# Filling an aromatic groove ringed by charge: a minibinder for a staphylococcal topology modulation protein

The target is topology modulation protein from *Staphylococcus*, possibly a single domain of it. The structures and the binding outcomes described here are all computed, not measured.

Target sequence: MYQRIVIVGTPGSGKSTLAERIGERLHIPVTHLDQFAWEDGELMAPHILEQRIVNLVKNEKWICDGTYSETLELRIKNADLLIWLTDSRWKCILRVLYRYVKSKFSPQIGHNPDIISLDFLIYIWNYNKKFEALINECYAPYRSNCQLWIR

Starting binder, a 71-residue minibinder: QLSGELSPEFPQNFDLRVGRASKKYSDEDTMIFAQAAYDIAKENPDLSNSEIDKRAIEKVEEAKAEREANQ

Structure prediction before any mutation:
């Protein structure tokens, strides 16, 4: 049924694992953007990566996992399914908050109190909030042709 | 006061850069990478993202070595 699938979520959300499982089950090729975007250890120029993604989405069947905002609309407009892994974002934030709180209330244990900064928590929260808005904006025009699964 | 504002370049491709780290590292170490990259960028606003990420990887490897030594 579904043939062209976009999977988005935070790093560590399991999006690559999910992409491989779906690709194996449906016999659809998988492209991982966080590998596809790099050549010889360097990140491709934006216009080169965009061109490679244009060529990818012309295929009849594809799965592309990756959150790269610059090409998100291009991928969604050519997809029939968007899978958005939101729970992993909350897990990452909660993990960071837990470590911060633990370090603050356990000074006698002698662990690393400055591994996680409040400035970084605020930065990541705002970054994720901006990204959520972007996903919703990119998806809205294509809801008639692309189904959304929030997990 | 000594902390500068992030370069407008730092957020570019941040998701791809953290994503690459997440293939190499555990979830905990991936967050250490992201935290370190953010901190290095704030302290060194003229560094390229490539150099920032190289130094962030060094911080992750230090943290891993400390954990292994303290087991």
């Amino acid at each position: 049924m579904y043939q062209r699938i976009v999977i988005v979520g935070t790093p560590g959300s399991g999006k690559s694992t999910l992409a491989e499982r779906i690709g194996e089950r449906l016999h659809i090729p998988v492209t991982h953007l966080d590998q596809f975007a790099w050549e010889d250890g360097e990140l491709m120029a934006p216009h080169i990566l965009e061109q490679r993604i244009v060529n990818l989405v012309k295929n009849e069947k594809w799965i592309c996992d990756g959150t790269y905002s610059e090409t998100l609309e291009l991928r969604i407009k050519n997809a029939d399914l968007l899978i958005w892994l939101t729970d992993s974002r909350w897990k990452c934030i909660l993990r960071v908050l837990y470590r911060y709180v633990k370090s603050k209330f356990s000074p006698q244990i002698g662990h690393n109190p400055d591994i996680i900064s409040l400035d970084f928590l605020i930065y990541i929260w705002n970054y994720n909030k901006k990204f959520e808005a972007l996903i919703n904006e990119c998806y809205a025009p294509y809801r008639s042709n692309c189904q959304l699964w929030i997990r | 006061q000594l902390s500068g504002e992030l370069s407008p370049e730092f957020p570019q491709n941040f998701d791809l850069r953290v994503g690459r780290a997440s293939k190499k590292y555990s979830d905990e170490d991936t967050m250490i990478f992201a935290q370190a990259a953010y901190d290095i960028a704030k302290e060194n606003p003229d560094l390229s993202n490539s150099e920032i990420d190289k130094r962030a990887i060094e911080k992750v490897e230090e943290a891993k070595a400390e954990r292994e030594a303290n087991q």

The site poses a mixed chemical problem. Target residues Tyr68, Phe120, Tyr123 and Tyr127 offer aromatic surface that favors greasy partners, while target Asp34, Glu42 and Asp119 bring negative charge that needs an answer. Loops around target Pro11, Trp38 and Ser117 frame the rest. The binder meets this surface mainly with helices 1 and 2.

Each variant is compared with the reference, the best design so far. If a variant is a predicted gain, all its mutations are kept and it becomes the reference; otherwise they are all dropped.

## p.Phe14Met and p.Val18Ala

This variant is predicted to be damaging. In the reference, binder Phe14 sits on target Tyr127 and binder Val18 on target Pro11, both from helix 1. The variant's placement is too uncertain to read new contacts. Met14 lacks an aromatic ring and Ala18 is smaller, so weaker packing is a plausible cause, though the two effects cannot be separated.

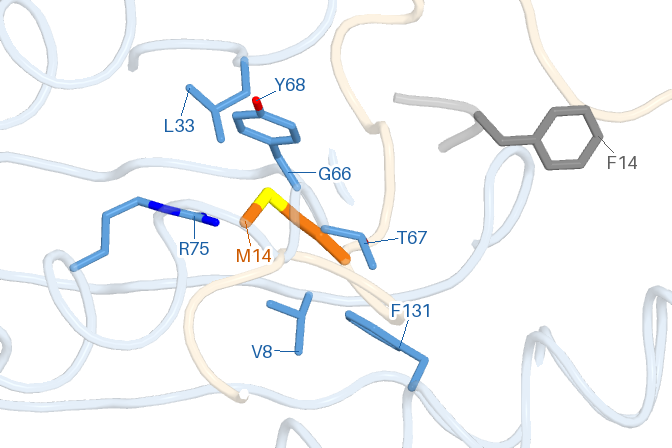
Close-up of p.Phe14Met laid onto the earlier design's pose, with the old side chain gray, the new one orange and target residues, including Leu33, Tyr68 and Phe131, blue. Here and below, any dashes link polar atoms that lie close in one sampled model; a bond that most other predictions lack is treated as absent in the text.

## p.Phe10Met, p.Asn13Arg and p.Phe14Glu

A large predicted loss follows from this trio on helix 1. Binder Phe10 packs against target Tyr123, Phe14 against target Tyr127, and Asn13 against target Leu43 and Tyr68, with a hydrogen bond to Tyr68. The new pose is unreliable. Putting a charged Glu14 where a ring met a ring probably hurts, but any of the three may contribute.

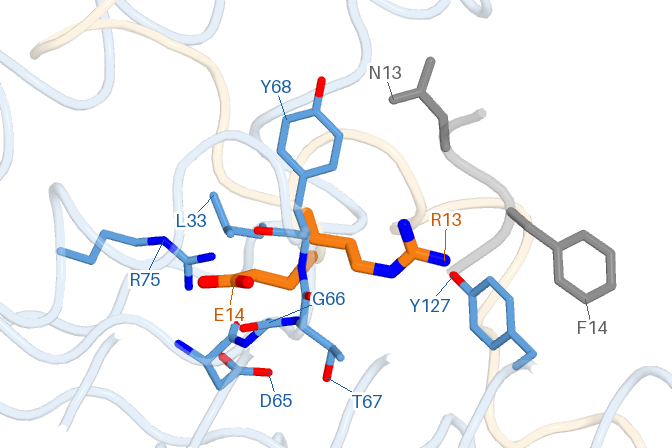
Close-up of p.Asn13Arg and p.Phe14Glu laid onto the earlier design's pose, near target Leu33, Tyr68 and Tyr127.

## p.Asn13Gln and p.Asp39Pro

Together these mutations are predicted to be damaging. Binder Asn13 holds target Leu43 and Tyr68, whereas Asp39, on helix 2, only grazes target Ser117. No dependable contacts can be read for the variant. Proline tends to disturb a helix, which makes Pro39 a reasonable suspect, but Gln13 is not cleared.

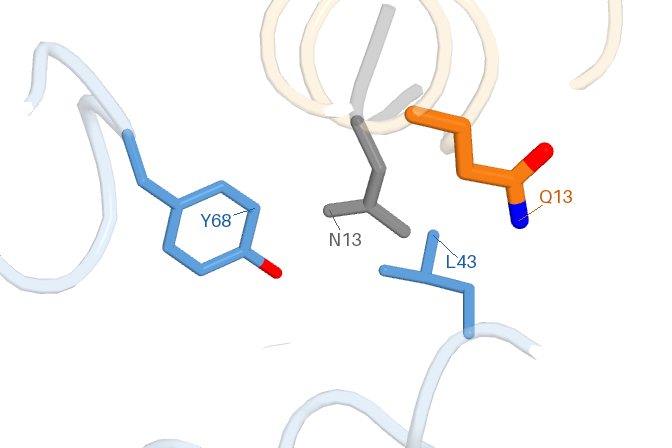
Close-up of p.Asn13Gln with target Leu43 and Tyr68.

## p.Pro11Leu and p.Tyr38His

The pair is a predicted loss. On helix 2, His38 keeps Tyr38's packing against target Asp119, Phe120 and Tyr123. On helix 1, Leu11 makes only slight contact with target Tyr123, much as Pro11 did. The visible cost lies nearby: binder Phe10 leaves target Tyr123, Asn13 no longer packs on Tyr68, and Phe14 leaves Tyr127. New hydrogen bonds from binder Asp15 to target Tyr127 and from Asp39 to Ser117 apparently do not compensate.

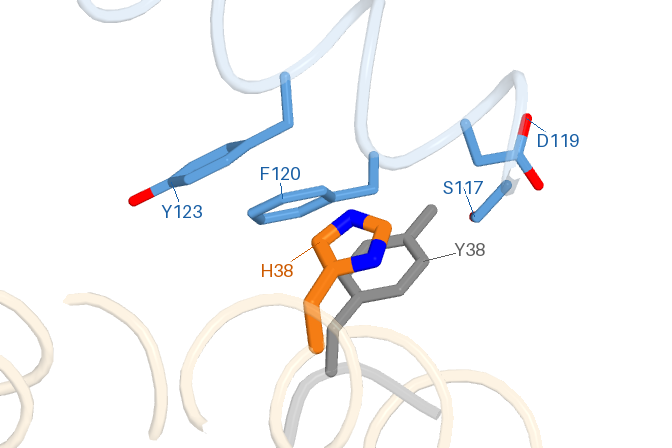
Close-up of p.Tyr38His with target Ser117, Asp119, Phe120 and Tyr123.

## p.Leu16Val, p.Glu28Ile and p.Met31Gly

Predicted to be damaging, this variant also shifts the binder's pose. Binder Leu16, on helix 1, gives up target Leu33, Ala37 and Tyr68; Val16 touches Asp34 instead. On helix 2, Gly31 loses Met31's packing on target Val96 and Phe120, and Ile28 finds no lasting partner. Two shortened hydrophobic side chains likely leave the surface less well covered.

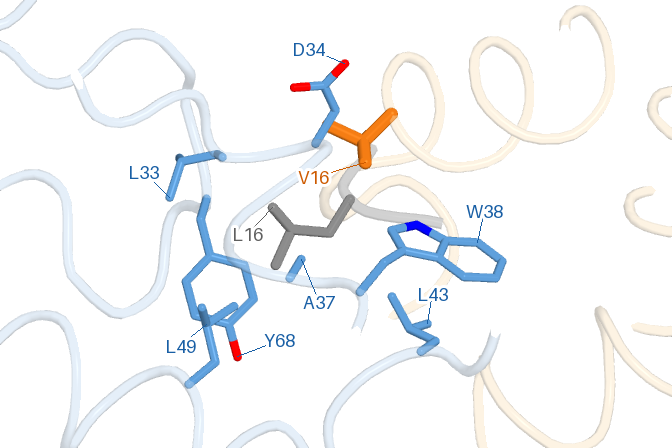
Close-up of p.Leu16Val with target Leu33, Asp34, Ala37 and Tyr68 among the residues drawn.

## p.Pro11Leu and p.Asp27Thr

Here too the prediction is a loss. Binder Asp27, at the helix 2 end nearest target Arg95, packs against that residue; Pro11 brushes target Tyr123 and Tyr127. The variant's pose cannot be trusted. Thr27 removes a negative charge facing a positive one, a possible reason, although Leu11 changes at the same time.

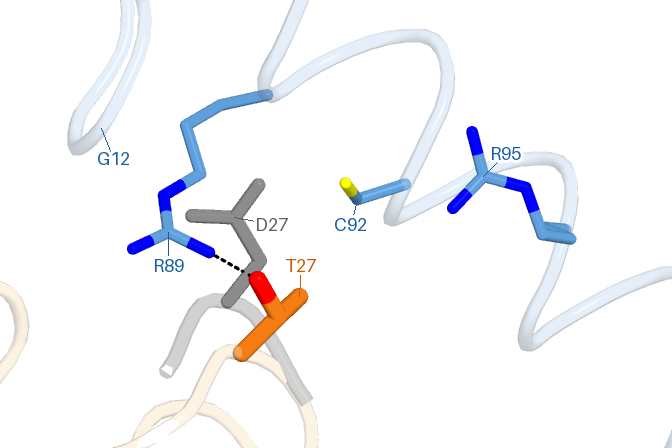
Close-up of p.Asp27Thr with target Arg89, Cys92 and Arg95 among the residues drawn.

## p.Phe14Leu, p.Gln35Leu and p.Lys42Asn

These three mutations bring a large predicted loss. Binder Gln35, on helix 2, packs on target Ile115, Ile116 and Phe120, and its side chain hydrogen-bonds to both the backbone and side chain of Ser117. Lys42 forms a salt bridge with target Asp119, and Phe14 covers Tyr127. With no reliable new pose, the likeliest reading is that Leu35 cannot replace the hydrogen bonds and Asn42 cannot replace the charge.

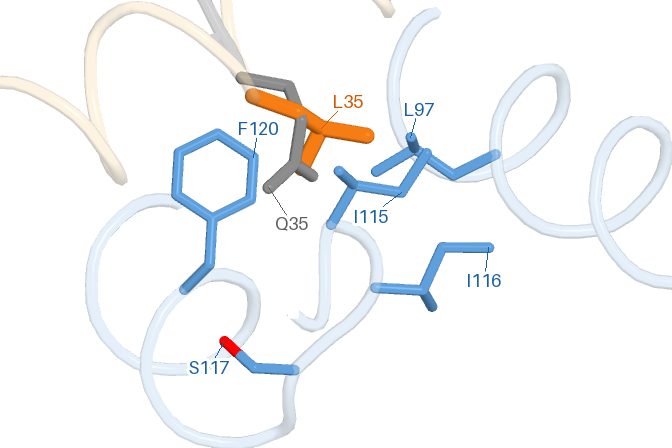
Close-up of p.Gln35Leu with target Ile115, Ile116, Ser117 and Phe120 among the residues drawn.

## p.Phe14His and p.Ile32Val

The predicted loss is again large. Phe14 rests on target Tyr127, while binder Ile32, on helix 2, has only a light touch on target Ile115. The variant has no well-defined placement. His14 retains a ring but is more polar than phenylalanine, which may suit this greasy spot poorly; the small trim to Val32 seems a less obvious cause.

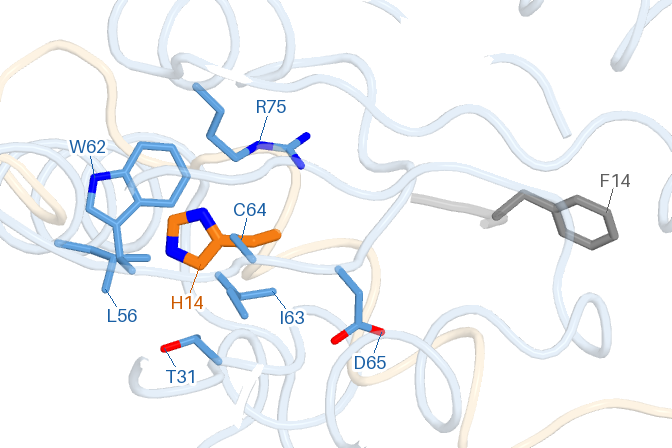
Close-up of p.Phe14His laid onto the earlier design's pose, near target Leu56, Trp62 and Ile63.

## p.Leu16Met and p.Lys42Asn

This pair is predicted to be damaging. Met16 reproduces Leu16's contacts with target Leu33, Ala37 and Tyr68. Asn42, by contrast, loses the salt bridge to target Asp119 and gains no steady contact. The missing charge pair is the clearer explanation, without proving that Met16 is harmless.

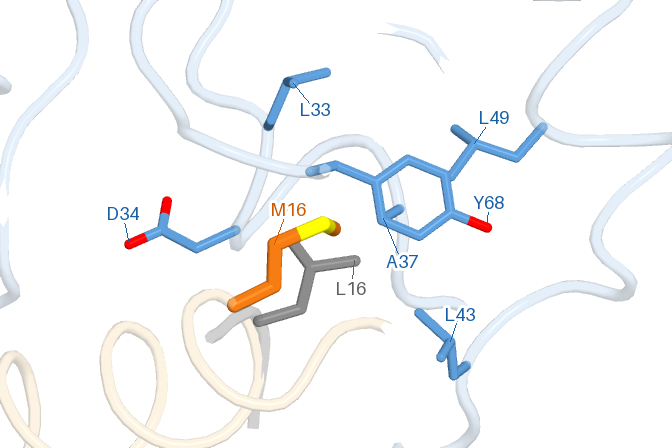
Close-up of p.Leu16Met with target Leu33, Ala37 and Tyr68 among the residues drawn.

## p.Leu6Glu, p.Asp15Ser and p.Asp27Ala

A predicted loss comes with a shifted pose. Leu6, in the binder's leading loop, packs on target Tyr123, but Glu6 has no steady partner. Asp15 touches target Thr67, its side chain bonds to the backbone of Tyr68, and its own backbone bonds to Tyr127; Ser15 packs on Pro11 instead. Ala27 also leaves target Arg95. Charge replacing a greasy contact at position 6 may contribute, among several losses.

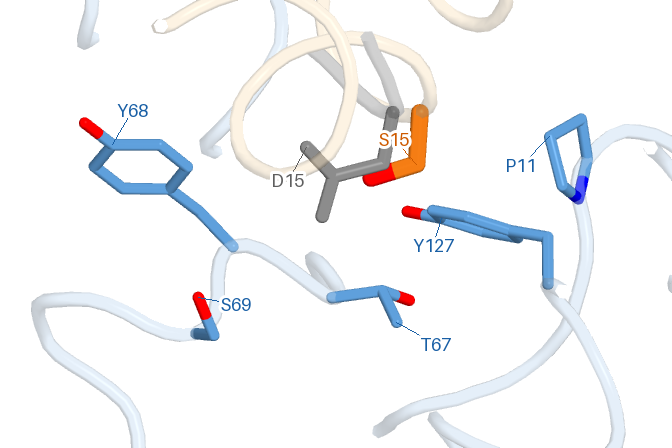
Close-up of p.Asp15Ser with target Pro11, Thr67, Tyr68 and Tyr127 among the residues drawn.

## p.Phe14Trp and p.Tyr38Phe

This variant is predicted to be advantageous and becomes the reference, carrying both mutations forward. Trp14 still covers target Tyr127 and now reaches Tyr123 and Ile124. Phe38 keeps Tyr38's packing on target Asp119, Phe120 and Tyr123. The larger aromatic surface at position 14 is a likely source of the gain, though the pair is not tested separately.

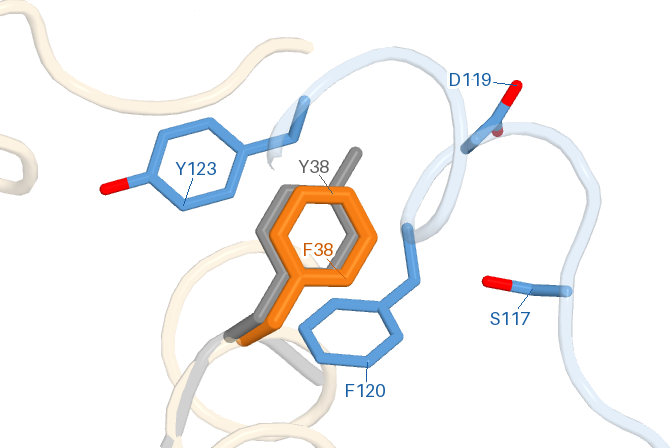
Close-up of p.Tyr38Phe with target Ser117, Asp119, Phe120 and Tyr123.

## p.Pro11Val and p.Ser50Lys

Another predicted gain: both mutations join the reference. Val11 packs on target Tyr127, where Pro11 had been on Tyr123. On helix 3, Ser50 merely skims target Glu42, but Lys50 packs against it and forms a salt bridge. Binder Gln12 also gains a hydrogen bond to target Glu70, while Asn13 loses its bond to Tyr68. Opposite charges at position 50 offer a sensible explanation, with Val11's share unresolved.

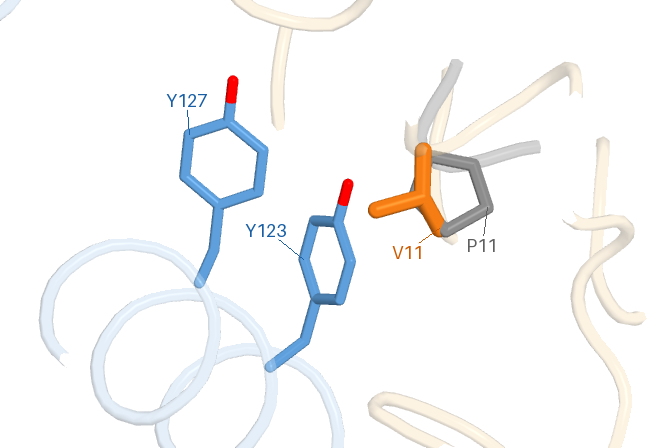
Close-up of p.Pro11Val with target Tyr123 and Tyr127.

## p.Val18Ile and p.Lys42Glu

The result is a large predicted loss. Val18 packs on target Pro11, and Lys42 still pairs with target Asp119. The variant's pose is not dependable, but Glu42 would set negative charge near negative charge, a probable cause. Whether the slightly bulkier Ile18 matters remains open.

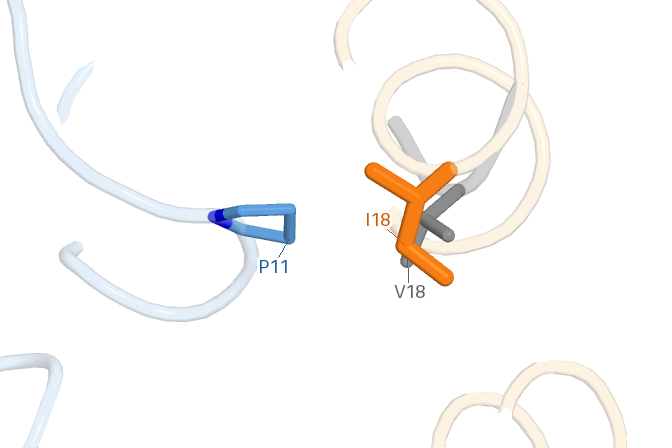
Close-up of p.Val18Ile with target Pro11.

## p.Asp15Tyr and p.Gly19Lys

Both changes fall on helix 1, and together they are predicted to be strongly damaging. In the reference, Asp15 packs on target Thr67 and Tyr127 and hydrogen-bonds to Tyr127 through both backbone and side chain. Gly19 lies close to target Pro11 and Asp34 with little contact. No trustworthy pose emerges; two much larger side chains may simply not fit.

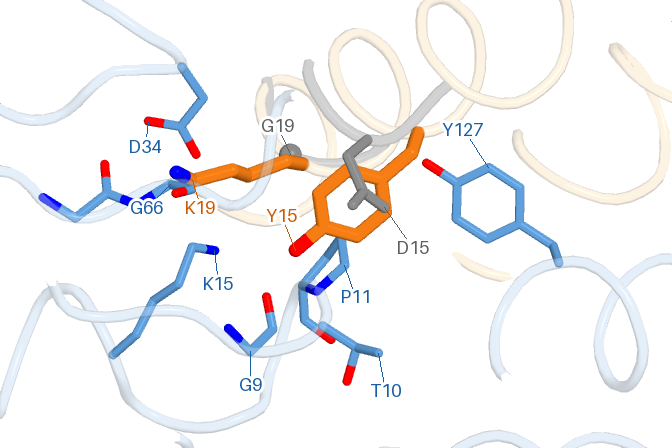
Close-up of p.Asp15Tyr and p.Gly19Lys laid onto the earlier design's pose, near target Pro11, Asp34 and Tyr127.

## p.Asn13Met, p.Glu28Arg and p.Ile32Val

This variant is predicted to be tolerated, with essentially no change, so the reference stays as it was. Met13 keeps target Leu43 and adds Tyr68, a natural match for a greasy side chain. Arg28 finds no steady contact, and Val32 swaps a faint touch on target Arg99 for one on Ile115. Meanwhile, binder Gln12 loses its hydrogen bond to Glu70 and Leu16 leaves Ala37 and Leu43, so gains and losses may offset.

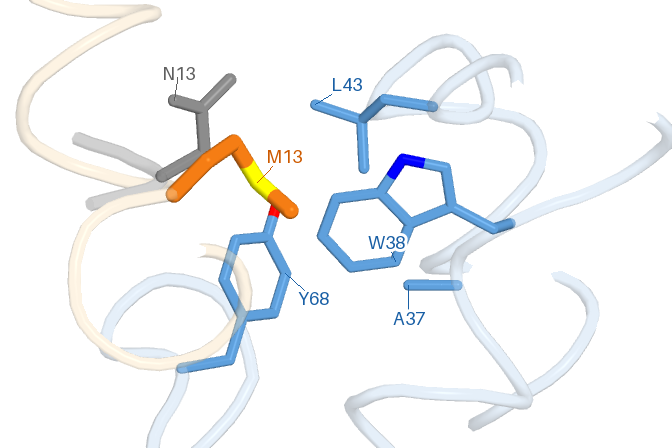
Close-up of p.Asn13Met with target Ala37, Trp38, Leu43 and Tyr68.

## p.Leu6Gln, p.Gln12Asn and p.Phe38Leu

A large predicted loss results. Leu6 and Phe38 both pack on target Tyr123, with Phe38 also covering Asp119 and Phe120; Gln12 packs on and hydrogen-bonds to target Glu70. The new pose is too unsure to interpret. Less hydrophobic cover at position 6 and a lost ring at position 38 could both weaken the aromatic patch.

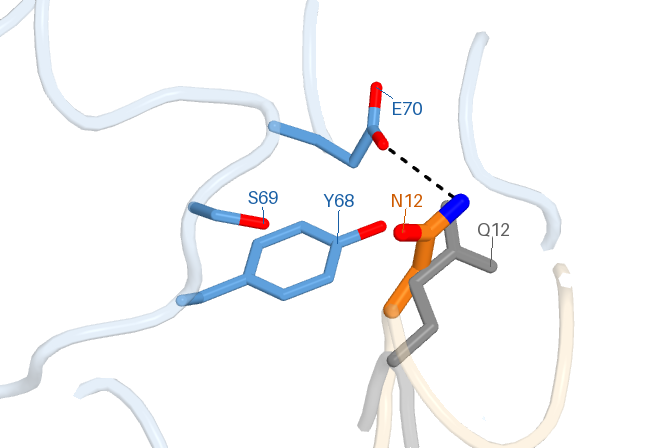
Close-up of p.Gln12Asn with target Tyr68, Ser69 and Glu70.

## p.Asn13Met, p.Arg17Leu and p.Glu28Arg

These mutations are predicted to be advantageous, and all three enter the reference. Met13 again covers target Leu43 and Tyr68. Leu17 keeps Arg17's packing on target Trp38, and Arg28 now forms a salt bridge with target Asp114. Binder Lys23 and Arg20 also pack on Asp34. The new charge pair plausibly helps, but the earlier variant carrying Met13 and Arg28 differs at positions 17 and 32, so no single mutation earns the credit.

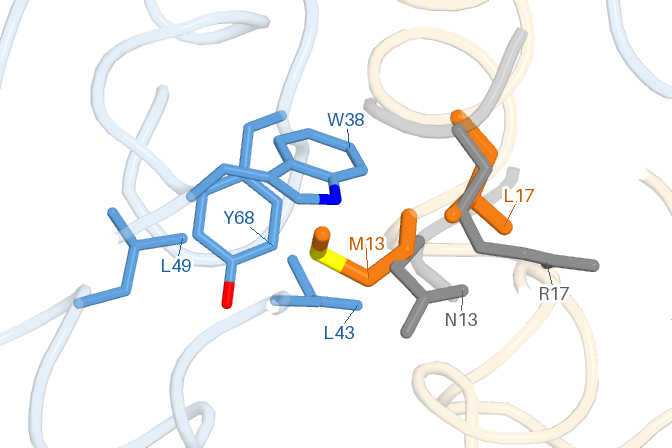
Close-up of p.Asn13Met and p.Arg17Leu with target Trp38, Leu43, Leu49 and Tyr68.

## The best design

The last reference is the overall best, a large predicted gain over the start. It carries p.Pro11Val, p.Asn13Met, p.Phe14Trp, p.Arg17Leu, p.Glu28Arg, p.Tyr38Phe and p.Ser50Lys.

Final binder sequence: QLSGELSPEFVQMWDLLVGRASKKYSDRDTMIFAQAAFDIAKENPDLSNKEIDKRAIEKVEEAKAEREANQ

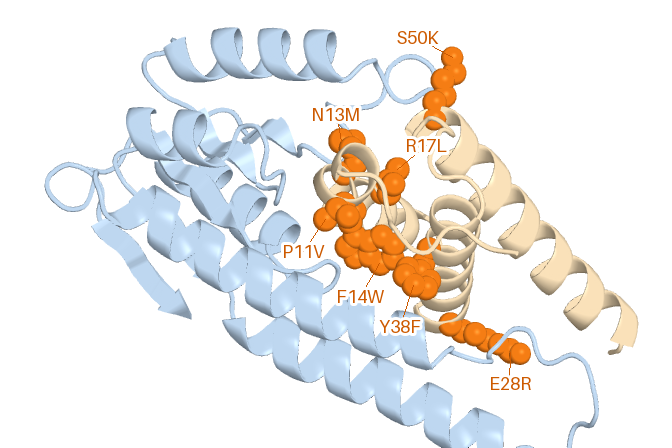
The whole final complex, target pale blue and binder pale orange, with the side chains that differ from the start shown as orange spheres.

## What this target wants from a binder

The predictions favor a broad aromatic side chain at binder position 14, over target Phe120, Tyr123, Ile124 and Tyr127. Trp14 appears in a gain, while Met, Glu, Leu and His appear only in losses, always with companions. Position 38 favors Phe or Tyr; His and Leu both occur in losing variants, although His keeps the same contacts. Leucines at 6 and 16 are best left alone, and Met13 looks suitable beside target Leu43 and Tyr68.

Around this core, charge should be complementary. Lys42 answers target Asp119, and every variant that replaces it loses. Lys50 pairs with Glu42 and Arg28 with Asp114, both within winning combinations. Gln35 deserves keeping for its hydrogen bonds to Ser117, as does Asp15 for its bond to Tyr127.

Some positions resist simple rules. At position 11, Val belongs to a gain and Leu to two losses, against different backgrounds. At 18, both smaller and larger replacements accompany losses, so Val is the cautious choice. What the predictions advise against is polar or charged groups over the aromatic patch, negative charge facing Asp119, and bulk at positions 15 and 19.